A methionine on a helix of CbpM, a chaperone-modulator protein from Enterobacterales, offers its long, flexible, nonpolar side chain to a nanobody. Around it lie other hydrophobic helix residues and a loop with backbone groups available for hydrogen bonds.

Target sequence: MAEIEITYTVTELCQSTGIMQDELVEVVGLGVIMPLEPEATVWVFDADALNNLKRARRLQHELDLDWSGVAMTLMLLERIEQLKKENDQLRRQLDRFVQTS

Starting nanobody: QVQLQESGGGLVQAGGSLRLSCTTSGFSTRMAIISWFRQAPGEEREFVGEINVALDITRYADSVKGRFTISRDNAKNTFYLQMNSLKTEDTAVYYCARPRSILSGPGDPKNYYPWGQGTQVTVSS

Co-folded model of the target and the binder:
């Protein structure tokens, strides 16, 4: 069966997550999520945006953060993953050197 | 509305320098991520470098590391790409762009929107 891309309006995102519309505008402005066509007069979002918004809302609730704090947390988590990947790569390079010596 | 505009391109001799500007509007720059890409004729857009303002981190493609520097001027909502020790292979249209999400991985052009219109850099031998 062909996959149909599901889109969500601002109202649907707010209803699904419990986030107020002014909060959603802030979250978009911080870059946590982005509408499919940011210049359009009516914003629509995809499933990835909904999932990311749910993740952000969970962090906000669990850590008692404002939205700027949530955005910073998400950026730091992404940086940690990048550093883990770099560390793993360097360890493999070092292991190859030790193995061949 | 979110807008990005590149400027500062031109013709320069190999070994020379240029400074590109990316003037931004329609979003707050304090948490911004701004990336530079370039596109030579017949090629796909190639990641050049990126500044994450919130984390105060810059990153560069290996091909330009040590020669290019990204910086910003908060007073003017402007980001800069300083290009030194230019080579003929640096000839391209240079773009600045904003990632679609702070969660997107760097380097893949499809993860960026909006883009500037581009500024041509031509490096002669």
């Amino acid at each position: 069966m062909a996959e149909i891309e599901i889109t969500y309006t601002v109202t649907e995102l707010c209803q699904s997550t419990g986030i107020m519309q002014d909060e959603l505008v802030e979250v978009v402005g911080l870059g946590v999520i982005m509408p499919l066509e940011p210049e359009a007069t009516v914003w629509v979002f995809d499933a990835d945006a909904l999932n990311n918004l749910k993740r952000a809302r969970r962090l906000q609730h669990e850590l008692d953060l404002d939205w700027s704090g949530v955005a910073m947390t998400l950026m730091l988590l992404e940086r940690i993953e990048q550093l883990k990947k770099e560390n793993d790569q360097l360890r493999r390079q070092l292991d190859r050197f030790v193995q061949t010596s | 509305q979110v807008q990005l505009q590149e400027s500062g391109g031109g013709l320069v001799q190999a070994g020379g320098s240029l400074r590109l500007s990316c003037t931004t509007s329609g979003f707050s720059t304090r948490m911004a991520i701004i990336s530079w890409f370039r596109q030579a004729p017949g090629e796909e857009r190639e990641f050049v470098g990126e500044i994450n303002v919130a984390l105060d981190i810059t990153r560069y493609a290996d091909s330009v590391k040590g020669r290019f520097t990204i910086s910003r001027d908060n007073a003017k909502n402007t980001f800069y790409l300083q290009m030194n020790s230019l080579k003929t292979e640096d000839t391209a249209v240079y773009y600045c762009a904003r990632p679609r999400s702070i969660l997107s991985g760097p380097g893949d052009p499809k993860n960026y929107y909006p883009w500037g219109q581009g500024t041509q850099v031509t490096v002669s031998s």

All structures and binding effects described here come from computation, and none has been measured at the bench. Residues are numbered sequentially along each chain, not by an antibody scheme.

In the starting model, all three of the binder's recognition loops (CDRs) touch that methionine, target Met75, and CDR3 also runs along the target loop from Gly31 to Pro38. Each variant carries one or more swaps in the binder and is compared with the reference, the best design so far.

## Variant 1: CDR2 and position 102

What happens when p.Ala54Leu, p.Arg59Asn and p.Ile102Tyr are combined? Ala54 touches target Met75, and Arg59 hydrogen-bonds to target Gln82 while lying near the like-charged Arg79. Ile102 rests against target Gly31, Val32, Ala71 and Met75 and shares a backbone hydrogen bond with Gly31.

The variant is disfavored by the calculation and is set aside. No reliable pose emerges, and the loss cannot be assigned to any one swap.

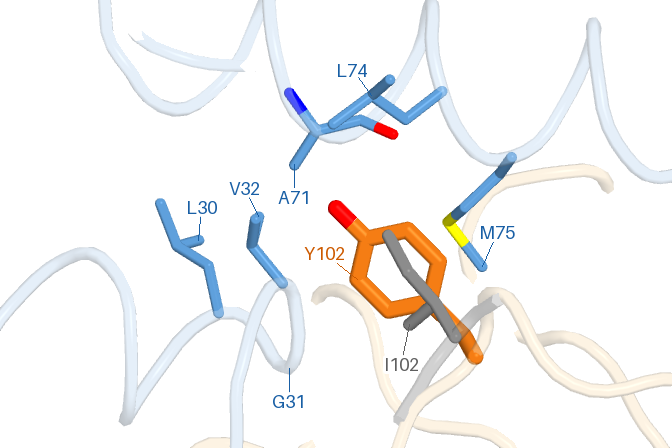
The p.Ile102Tyr swap near target Gly31, Val32, Ala71 and Met75, with the old side chain gray, the new one orange and target residues blue. The close-ups each come from a single predicted structure, whose polar contacts are dashed; the description keeps to bonds found in a majority of the models.

## Variant 2: asparagine at 113

Binder Tyr113, in CDR3, leans on target Pro38. What does trading its ring for a small amide, p.Tyr113Asn, do?

Predicted affinity stays about the same, so tyrosine remains. Asn113 still touches Pro38 and hydrogen-bonds to the backbone of target Leu36. The binder's N-terminus gains contacts while CDR3 loses others with target Met34 and Asn52, so gains and losses may cancel.

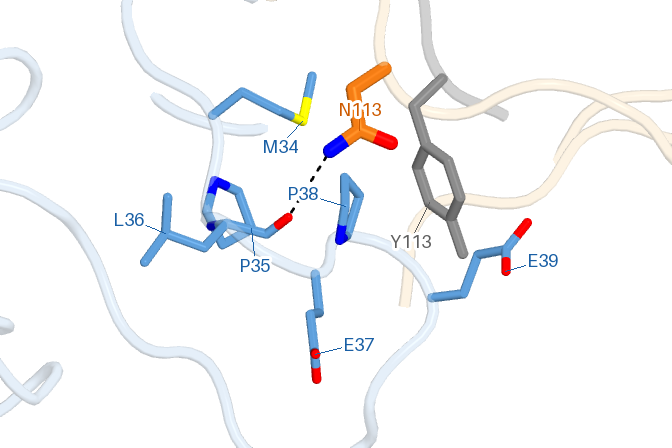
The p.Tyr113Asn swap beside the target loop from Met34 to Glu39.

## Variant 3: threonine at 103

How does p.Leu103Thr fare, given that this CDR3 leucine touches target Asn52 and Leu74?

The calculation has no clear preference, and the reference stands. Thr103 keeps Leu74 but lets go of Asn52, while binder Tyr113 and Pro114 pick up target Glu37 and Pro38, respectively. Leucine's full bulk seems dispensable here.

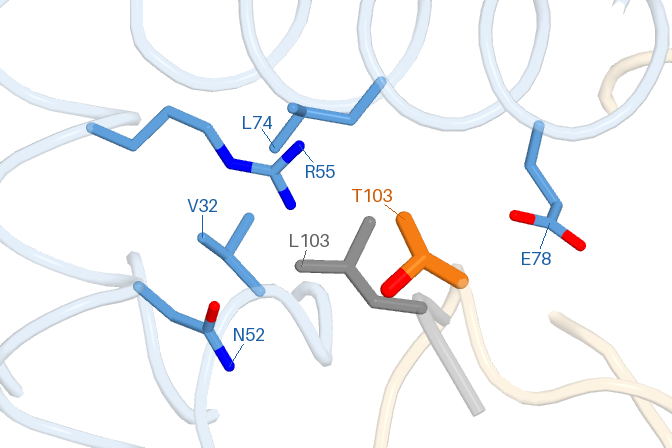
The p.Leu103Thr swap near target Val32, Asn52 and Leu74.

## Variant 4: asparagine at 31

Binder Met31, in CDR1, lies against target Leu30, Ala71, Met72 and Met75. What follows from p.Met31Asn?

The modelled interaction gets weaker, and methionine stays. The variant cannot be placed with confidence, but a short polar amide is probably a poor match for four nonpolar side chains, which offer no hydrogen bonds to replace those it makes with water.

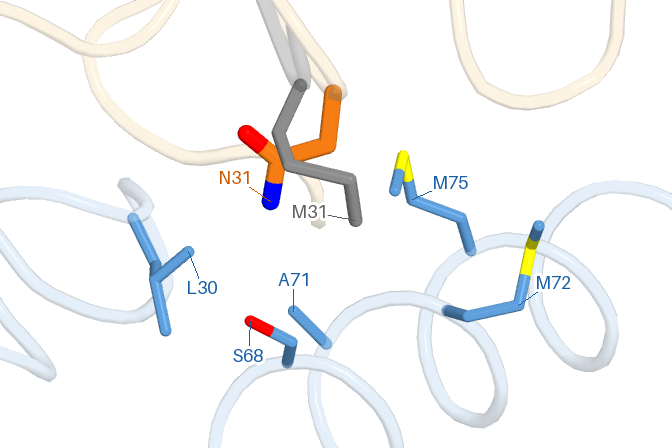
The p.Met31Asn swap among target Leu30, Ala71, Met72 and Met75.

## Variant 5: proline at 54

What does p.Ala54Pro do in CDR2, where alanine touches target Met75?

The two designs are about level by the score, so alanine is retained. Pro54 reaches target Met72 as well as Met75. The loop apparently accepts the rigid ring, though the added contact brings no clear benefit.

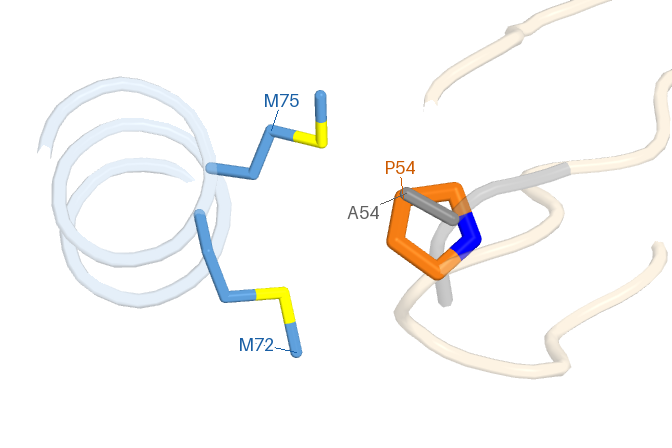
The p.Ala54Pro swap next to target Met72 and Met75.

## Variant 6: valine at 31

With p.Met31Val, a compact nonpolar residue replaces the methionine that spans target Leu30, Ala71, Met72 and Met75. How does it compare?

Predicted affinity decreases, and the swap is dropped. There is no dependable pose to inspect. Taken with the asparagine result, this suggests that the position needs reach as well as hydrophobic character.

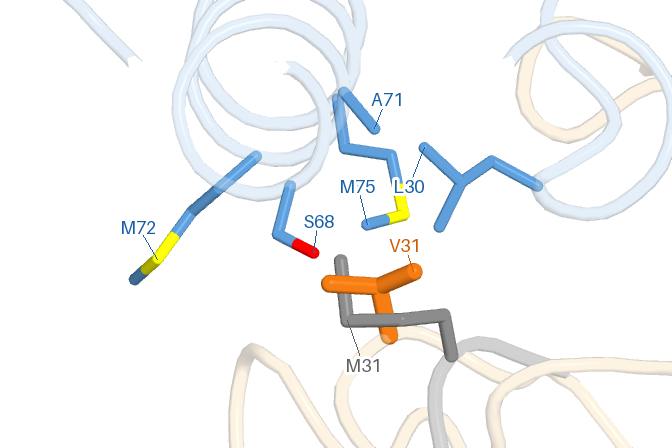
The p.Met31Val swap facing target Leu30, Ala71, Met72 and Met75.

## Variant 7: positions 30, 100 and 113

What is the joint effect of p.Arg30Gly, p.Arg100His and p.Tyr113Phe? Binder Arg30 only grazes target Ser68, Arg100 lies on target Met34, and Tyr113 meets target Pro38.

The combination is inferior by the score and goes no further. Its binding geometry is uncertain. Losing two long, charged side chains or loosening CDR1 with glycine could matter, but the effects cannot be separated.

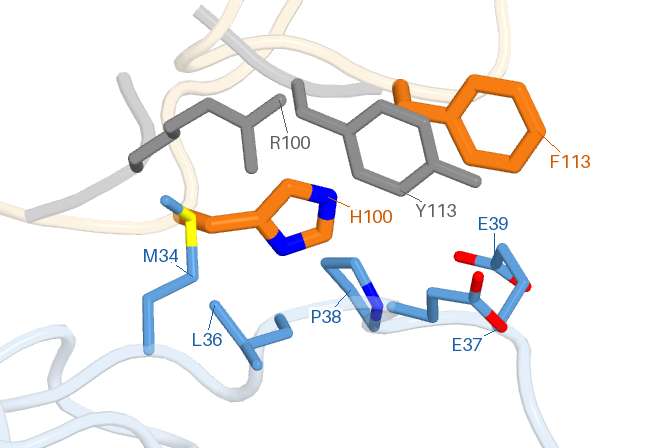
The p.Arg100His and p.Tyr113Phe swaps near target Met34, Pro38 and Glu39.

## Variant 8: positions 33, 98 and 113

Binder Ile33 brushes target Met75, Arg98 hydrogen-bonds to the backbone of target Gly29, and Tyr113 rests on target Pro38. Where do p.Ile33Met, p.Arg98Ser and p.Tyr113Met take the design?

The calculation disfavors them as a group, leaving the reference unchanged. Serine may be too short to make arginine's hydrogen bond, but with three swaps and no trustworthy pose, that is only one possibility.

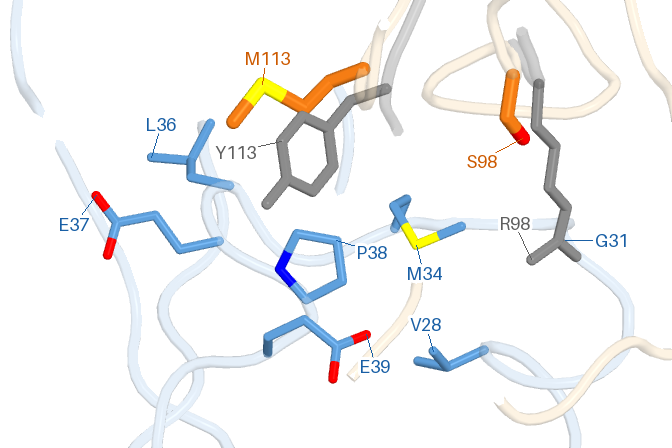
The p.Tyr113Met and p.Arg98Ser swaps with target Val28, Gly31, Met34 and Pro38.

## Variant 9: leucine at 101

Ser101, in the binder's CDR3, hydrogen-bonds to the backbone of target Val32. How does the interface respond to p.Ser101Leu?

The modelled interaction weakens, so serine stays. No convincing placement is found. Leucine has no hydroxyl to offer, and it may be too bulky so close to the target backbone.

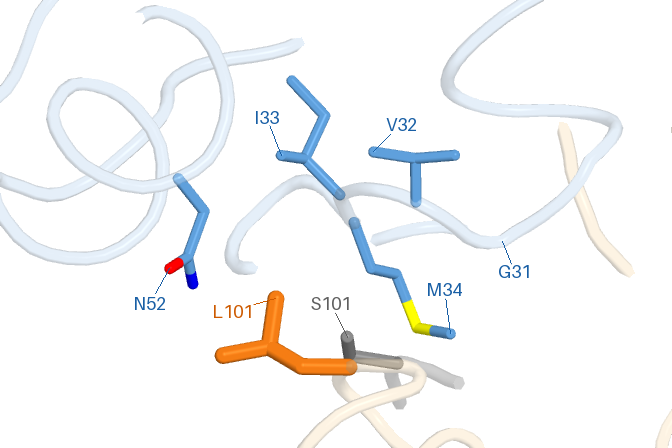
The p.Ser101Leu swap beside target Gly31, Val32, Ile33 and Met34.

## Variant 10: positions 52, 100 and 102

What comes of p.Asn52Val, p.Arg100Ile and p.Ile102Ser together? The binder's Asn52 makes marginal contact with target Met75, Arg100 touches target Met34, and Ile102 sits among target Gly31, Val32, Ala71 and Met75.

Predicted affinity decreases sharply, and the variant is discarded without a reliable pose. Putting a small polar serine into the nonpolar surroundings of position 102 is a plausible cause, although the other swaps may contribute.

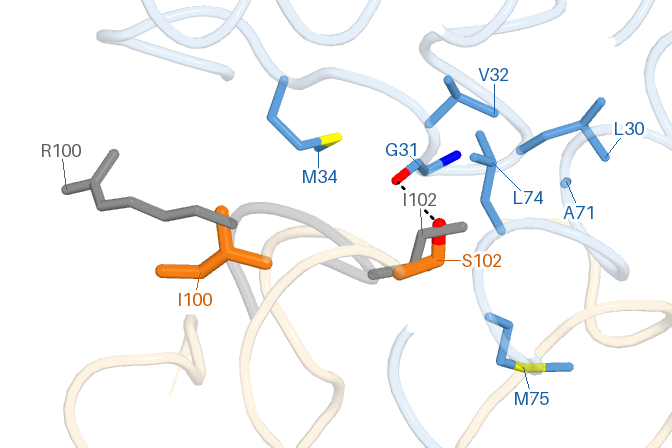
The p.Ile102Ser and p.Arg100Ile swaps near target Val32, Met34, Ala71 and Met75.

## Variant 11: threonine at 101

The swap p.Ser101Thr adds a methyl group to the serine that hydrogen-bonds to the backbone of target Val32. What does that change?

This variant is favored by the calculation and becomes the reference. Thr101 nestles against target Val32 and Ile33, though the hydrogen bond is no longer seen. A small branched side chain probably adds packing in a space too tight for leucine.

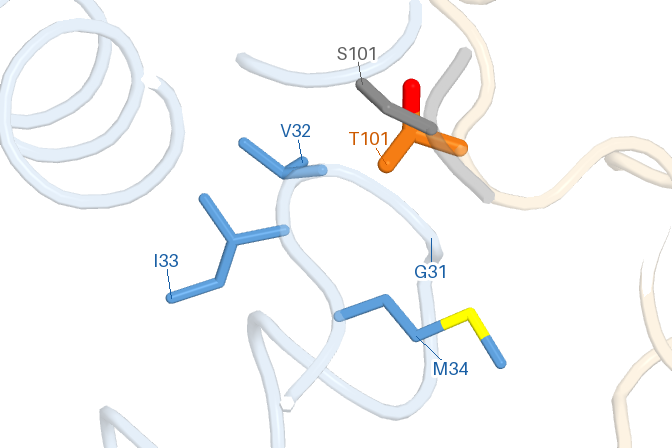
The p.Ser101Thr swap along target Gly31, Val32, Ile33 and Met34.

## Variant 12: leucine at 102

Binder Ile102 contacts target Gly31, Val32, Ala71 and Met75. How does its isomer perform in p.Ile102Leu?

Leucine is inferior by the score, and isoleucine is kept. The pose is too uncertain to show why. Since the two residues match in size and are similarly hydrophobic, the position appears sensitive to shape.

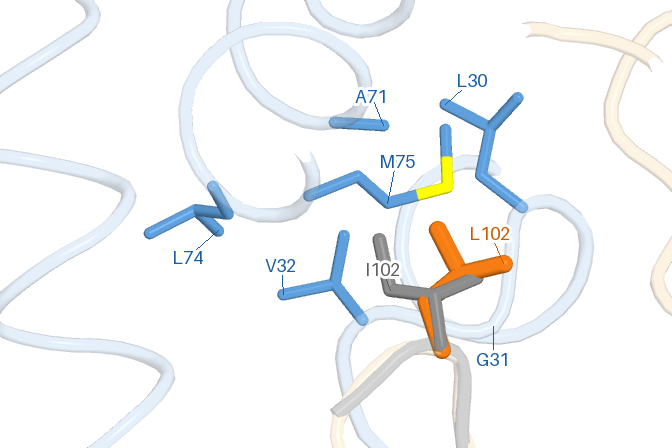
The p.Ile102Leu swap among target Gly31, Val32, Ala71 and Met75.

## Variant 13: serine at 105

Gly105, in the binder's CDR3, has no lasting contact with the target. What is the effect of p.Gly105Ser?

Predicted affinity increases, and Ser105 joins Thr101 in the reference. Serine makes no consistent target contact either, so contacts do not explain the gain. Replacing flexible glycine might help the loop hold its shape.

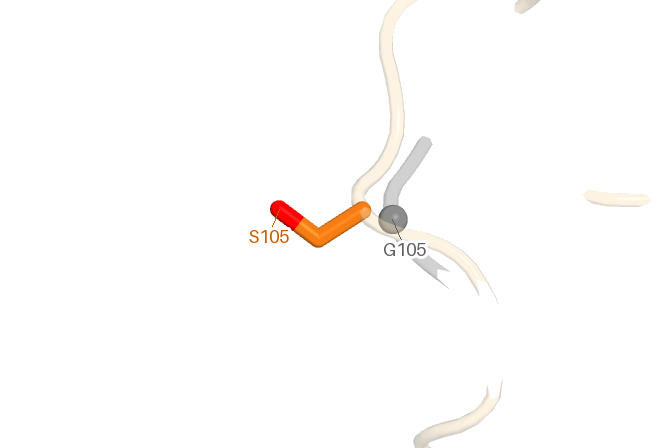
The p.Gly105Ser swap, with no target residue close enough to be drawn.

## Variant 14: positions 31, 99 and 102

How do p.Met31Phe, p.Pro99Leu and p.Ile102Phe fare together? In the current reference, Met31 touches target Ala71, Met72 and Met75, and Pro99 has no regular target partner. Ile102 meets target Gly31, Val32, Ala71 and Met75.

The modelled interaction gets much stronger, and all three swaps are carried forward. Phe31 adds target Leu30 to methionine's contacts. Phe102 keeps isoleucine's contacts, including the backbone hydrogen bond to Gly31, and adds target Leu74, while Leu99 forms no steady contact.

Elsewhere, binder Arg30 hydrogen-bonds to target Ser68, and Arg100 to the backbone of target Pro35. Binder Asn52 settles against Met75, and Leu55 loses target Met72 and Leu76. The two rings plausibly cover the hydrophobic patch more fully, but no single swap can be credited.

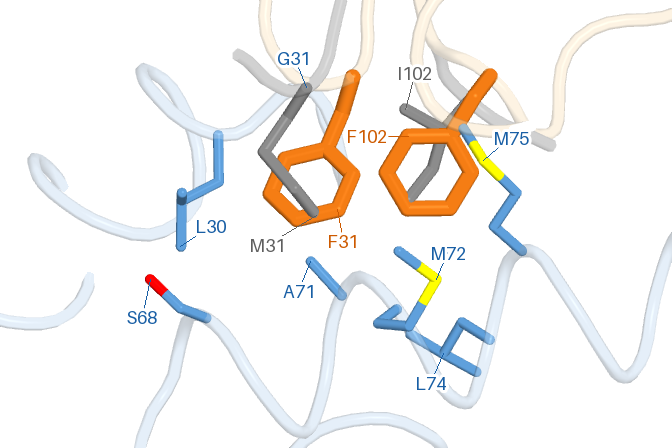
The p.Ile102Phe and p.Met31Phe swaps around target Leu30, Ala71, Leu74 and Met75.

## Variant 15: lysine at 105

What does a positive charge, introduced by p.Ser105Lys, do where serine has no stable target contact?

Predicted affinity is essentially unchanged, and serine stays. Lysine also finds no lasting partner. That two such different residues perform alike fits the idea that the earlier gain comes from replacing glycine.

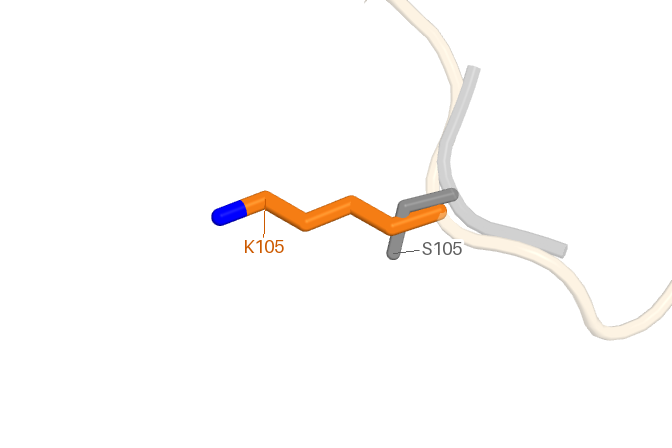
The p.Ser105Lys swap, with no target residue near enough to appear.

## Variant 16: isoleucine at 54

Binder Ala54 still touches target Met75. How does a larger nonpolar side chain, p.Ala54Ile, compare?

The modelled interaction is about as strong as before, so the reference holds. Like proline, Ile54 contacts both target Met72 and Met75. This position seems to tolerate extra bulk without rewarding it.

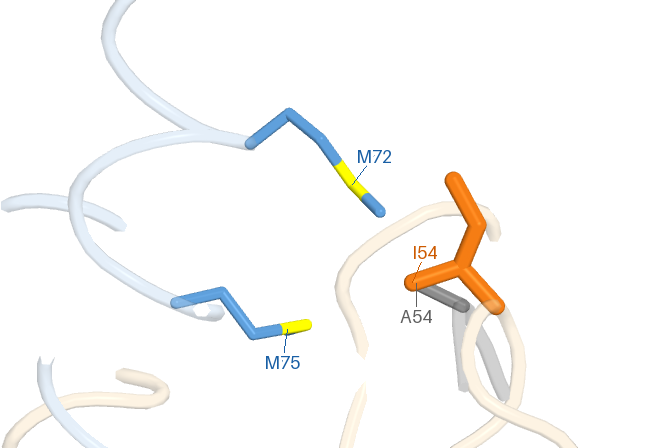
The p.Ala54Ile swap beside target Met72 and Met75.

## Variant 17: glycine at 113

In this reference, binder Tyr113 lies against target Met34, Pro38 and Glu39 and hydrogen-bonds to Glu39. What happens with p.Tyr113Gly?

The swap is disfavored by the calculation and is not kept. Gly113 has no steady hold on the target. Asparagine, tolerated in an earlier reference, still reaches the target loop, so the likely need is for a side chain that engages it, aromatic or not.

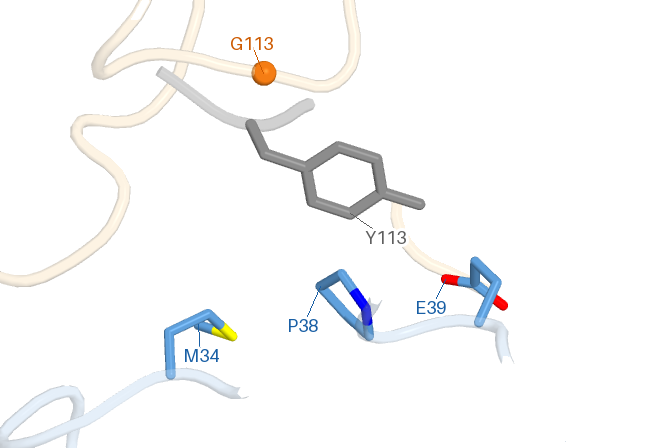
The p.Tyr113Gly swap near target Met34, Pro38 and Glu39.

## Variant 18: position 31 revisited

Binder Phe31 covers target Leu30, Ala71, Met72 and Met75. What does p.Phe31Val do?

Predicted affinity decreases steeply, and phenylalanine stays. Val31 retains only Leu30. Binder Ala54 gains target Met72, but binder Asn52 and Leu55 lose Met75, and Tyr113 loses target Met34. A large side chain at 31 therefore seems to help seat the other loops, although this comparison does not separate phenylalanine from methionine.

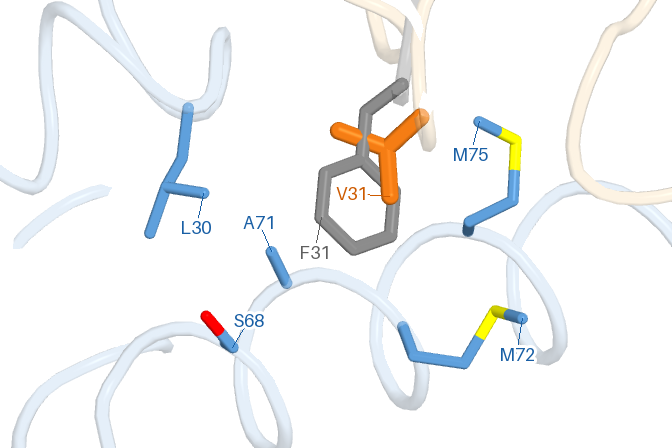
The p.Phe31Val swap facing target Leu30, Ala71, Met72 and Met75.

## What CbpM asks of a binder

The best design overall is variant 14, which carries p.Met31Phe, p.Pro99Leu, p.Ser101Thr, p.Ile102Phe and p.Gly105Ser. The calculation favors it over the start by a large margin, and its interface is predicted with confidence.

Final sequence: QVQLQESGGGLVQAGGSLRLSCTTSGFSTRFAIISWFRQAPGEEREFVGEINVALDITRYADSVKGRFTISRDNAKNTFYLQMNSLKTEDTAVYYCARLRTFLSSPGDPKNYYPWGQGTQVTVSS

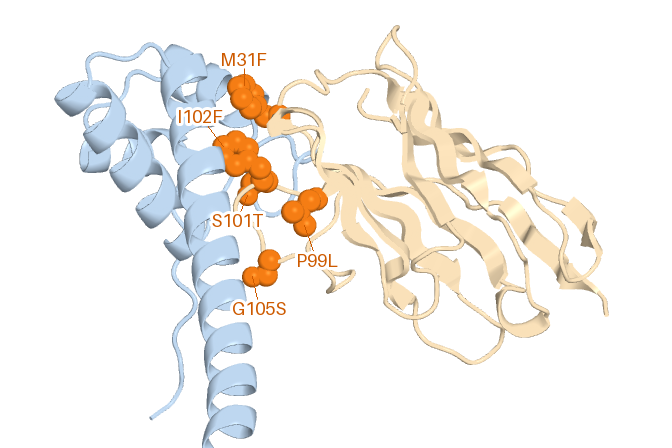
The whole final complex, with the target pale blue, the binder pale orange and side chains that differ from the start as orange spheres.

The predictions favor large nonpolar side chains at binder positions 31 and 102, both against target Ala71 and Met75, and the best design has phenylalanine at each. Short side chains at 31 are disfavored, whether polar or not. At 102, shape appears to matter: leucine falls below isoleucine, and tyrosine and serine occur only in disfavored combinations.

Along the target loop, the predictions favor compact threonine at binder position 101 and a side chain at 113 that reaches target Pro38, such as tyrosine or asparagine. Binder Arg100 hydrogen-bonds to the backbone of target Pro35 and Leu36 in the final model, though it is never tested alone. Position 105 does better with serine than glycine, and lysine serves about as well, while 54 and 103 accept the single swaps tried without gain. The clearest choices to avoid, by these predictions, are a short residue at 31, leucine at 101 or 102, and glycine at 113.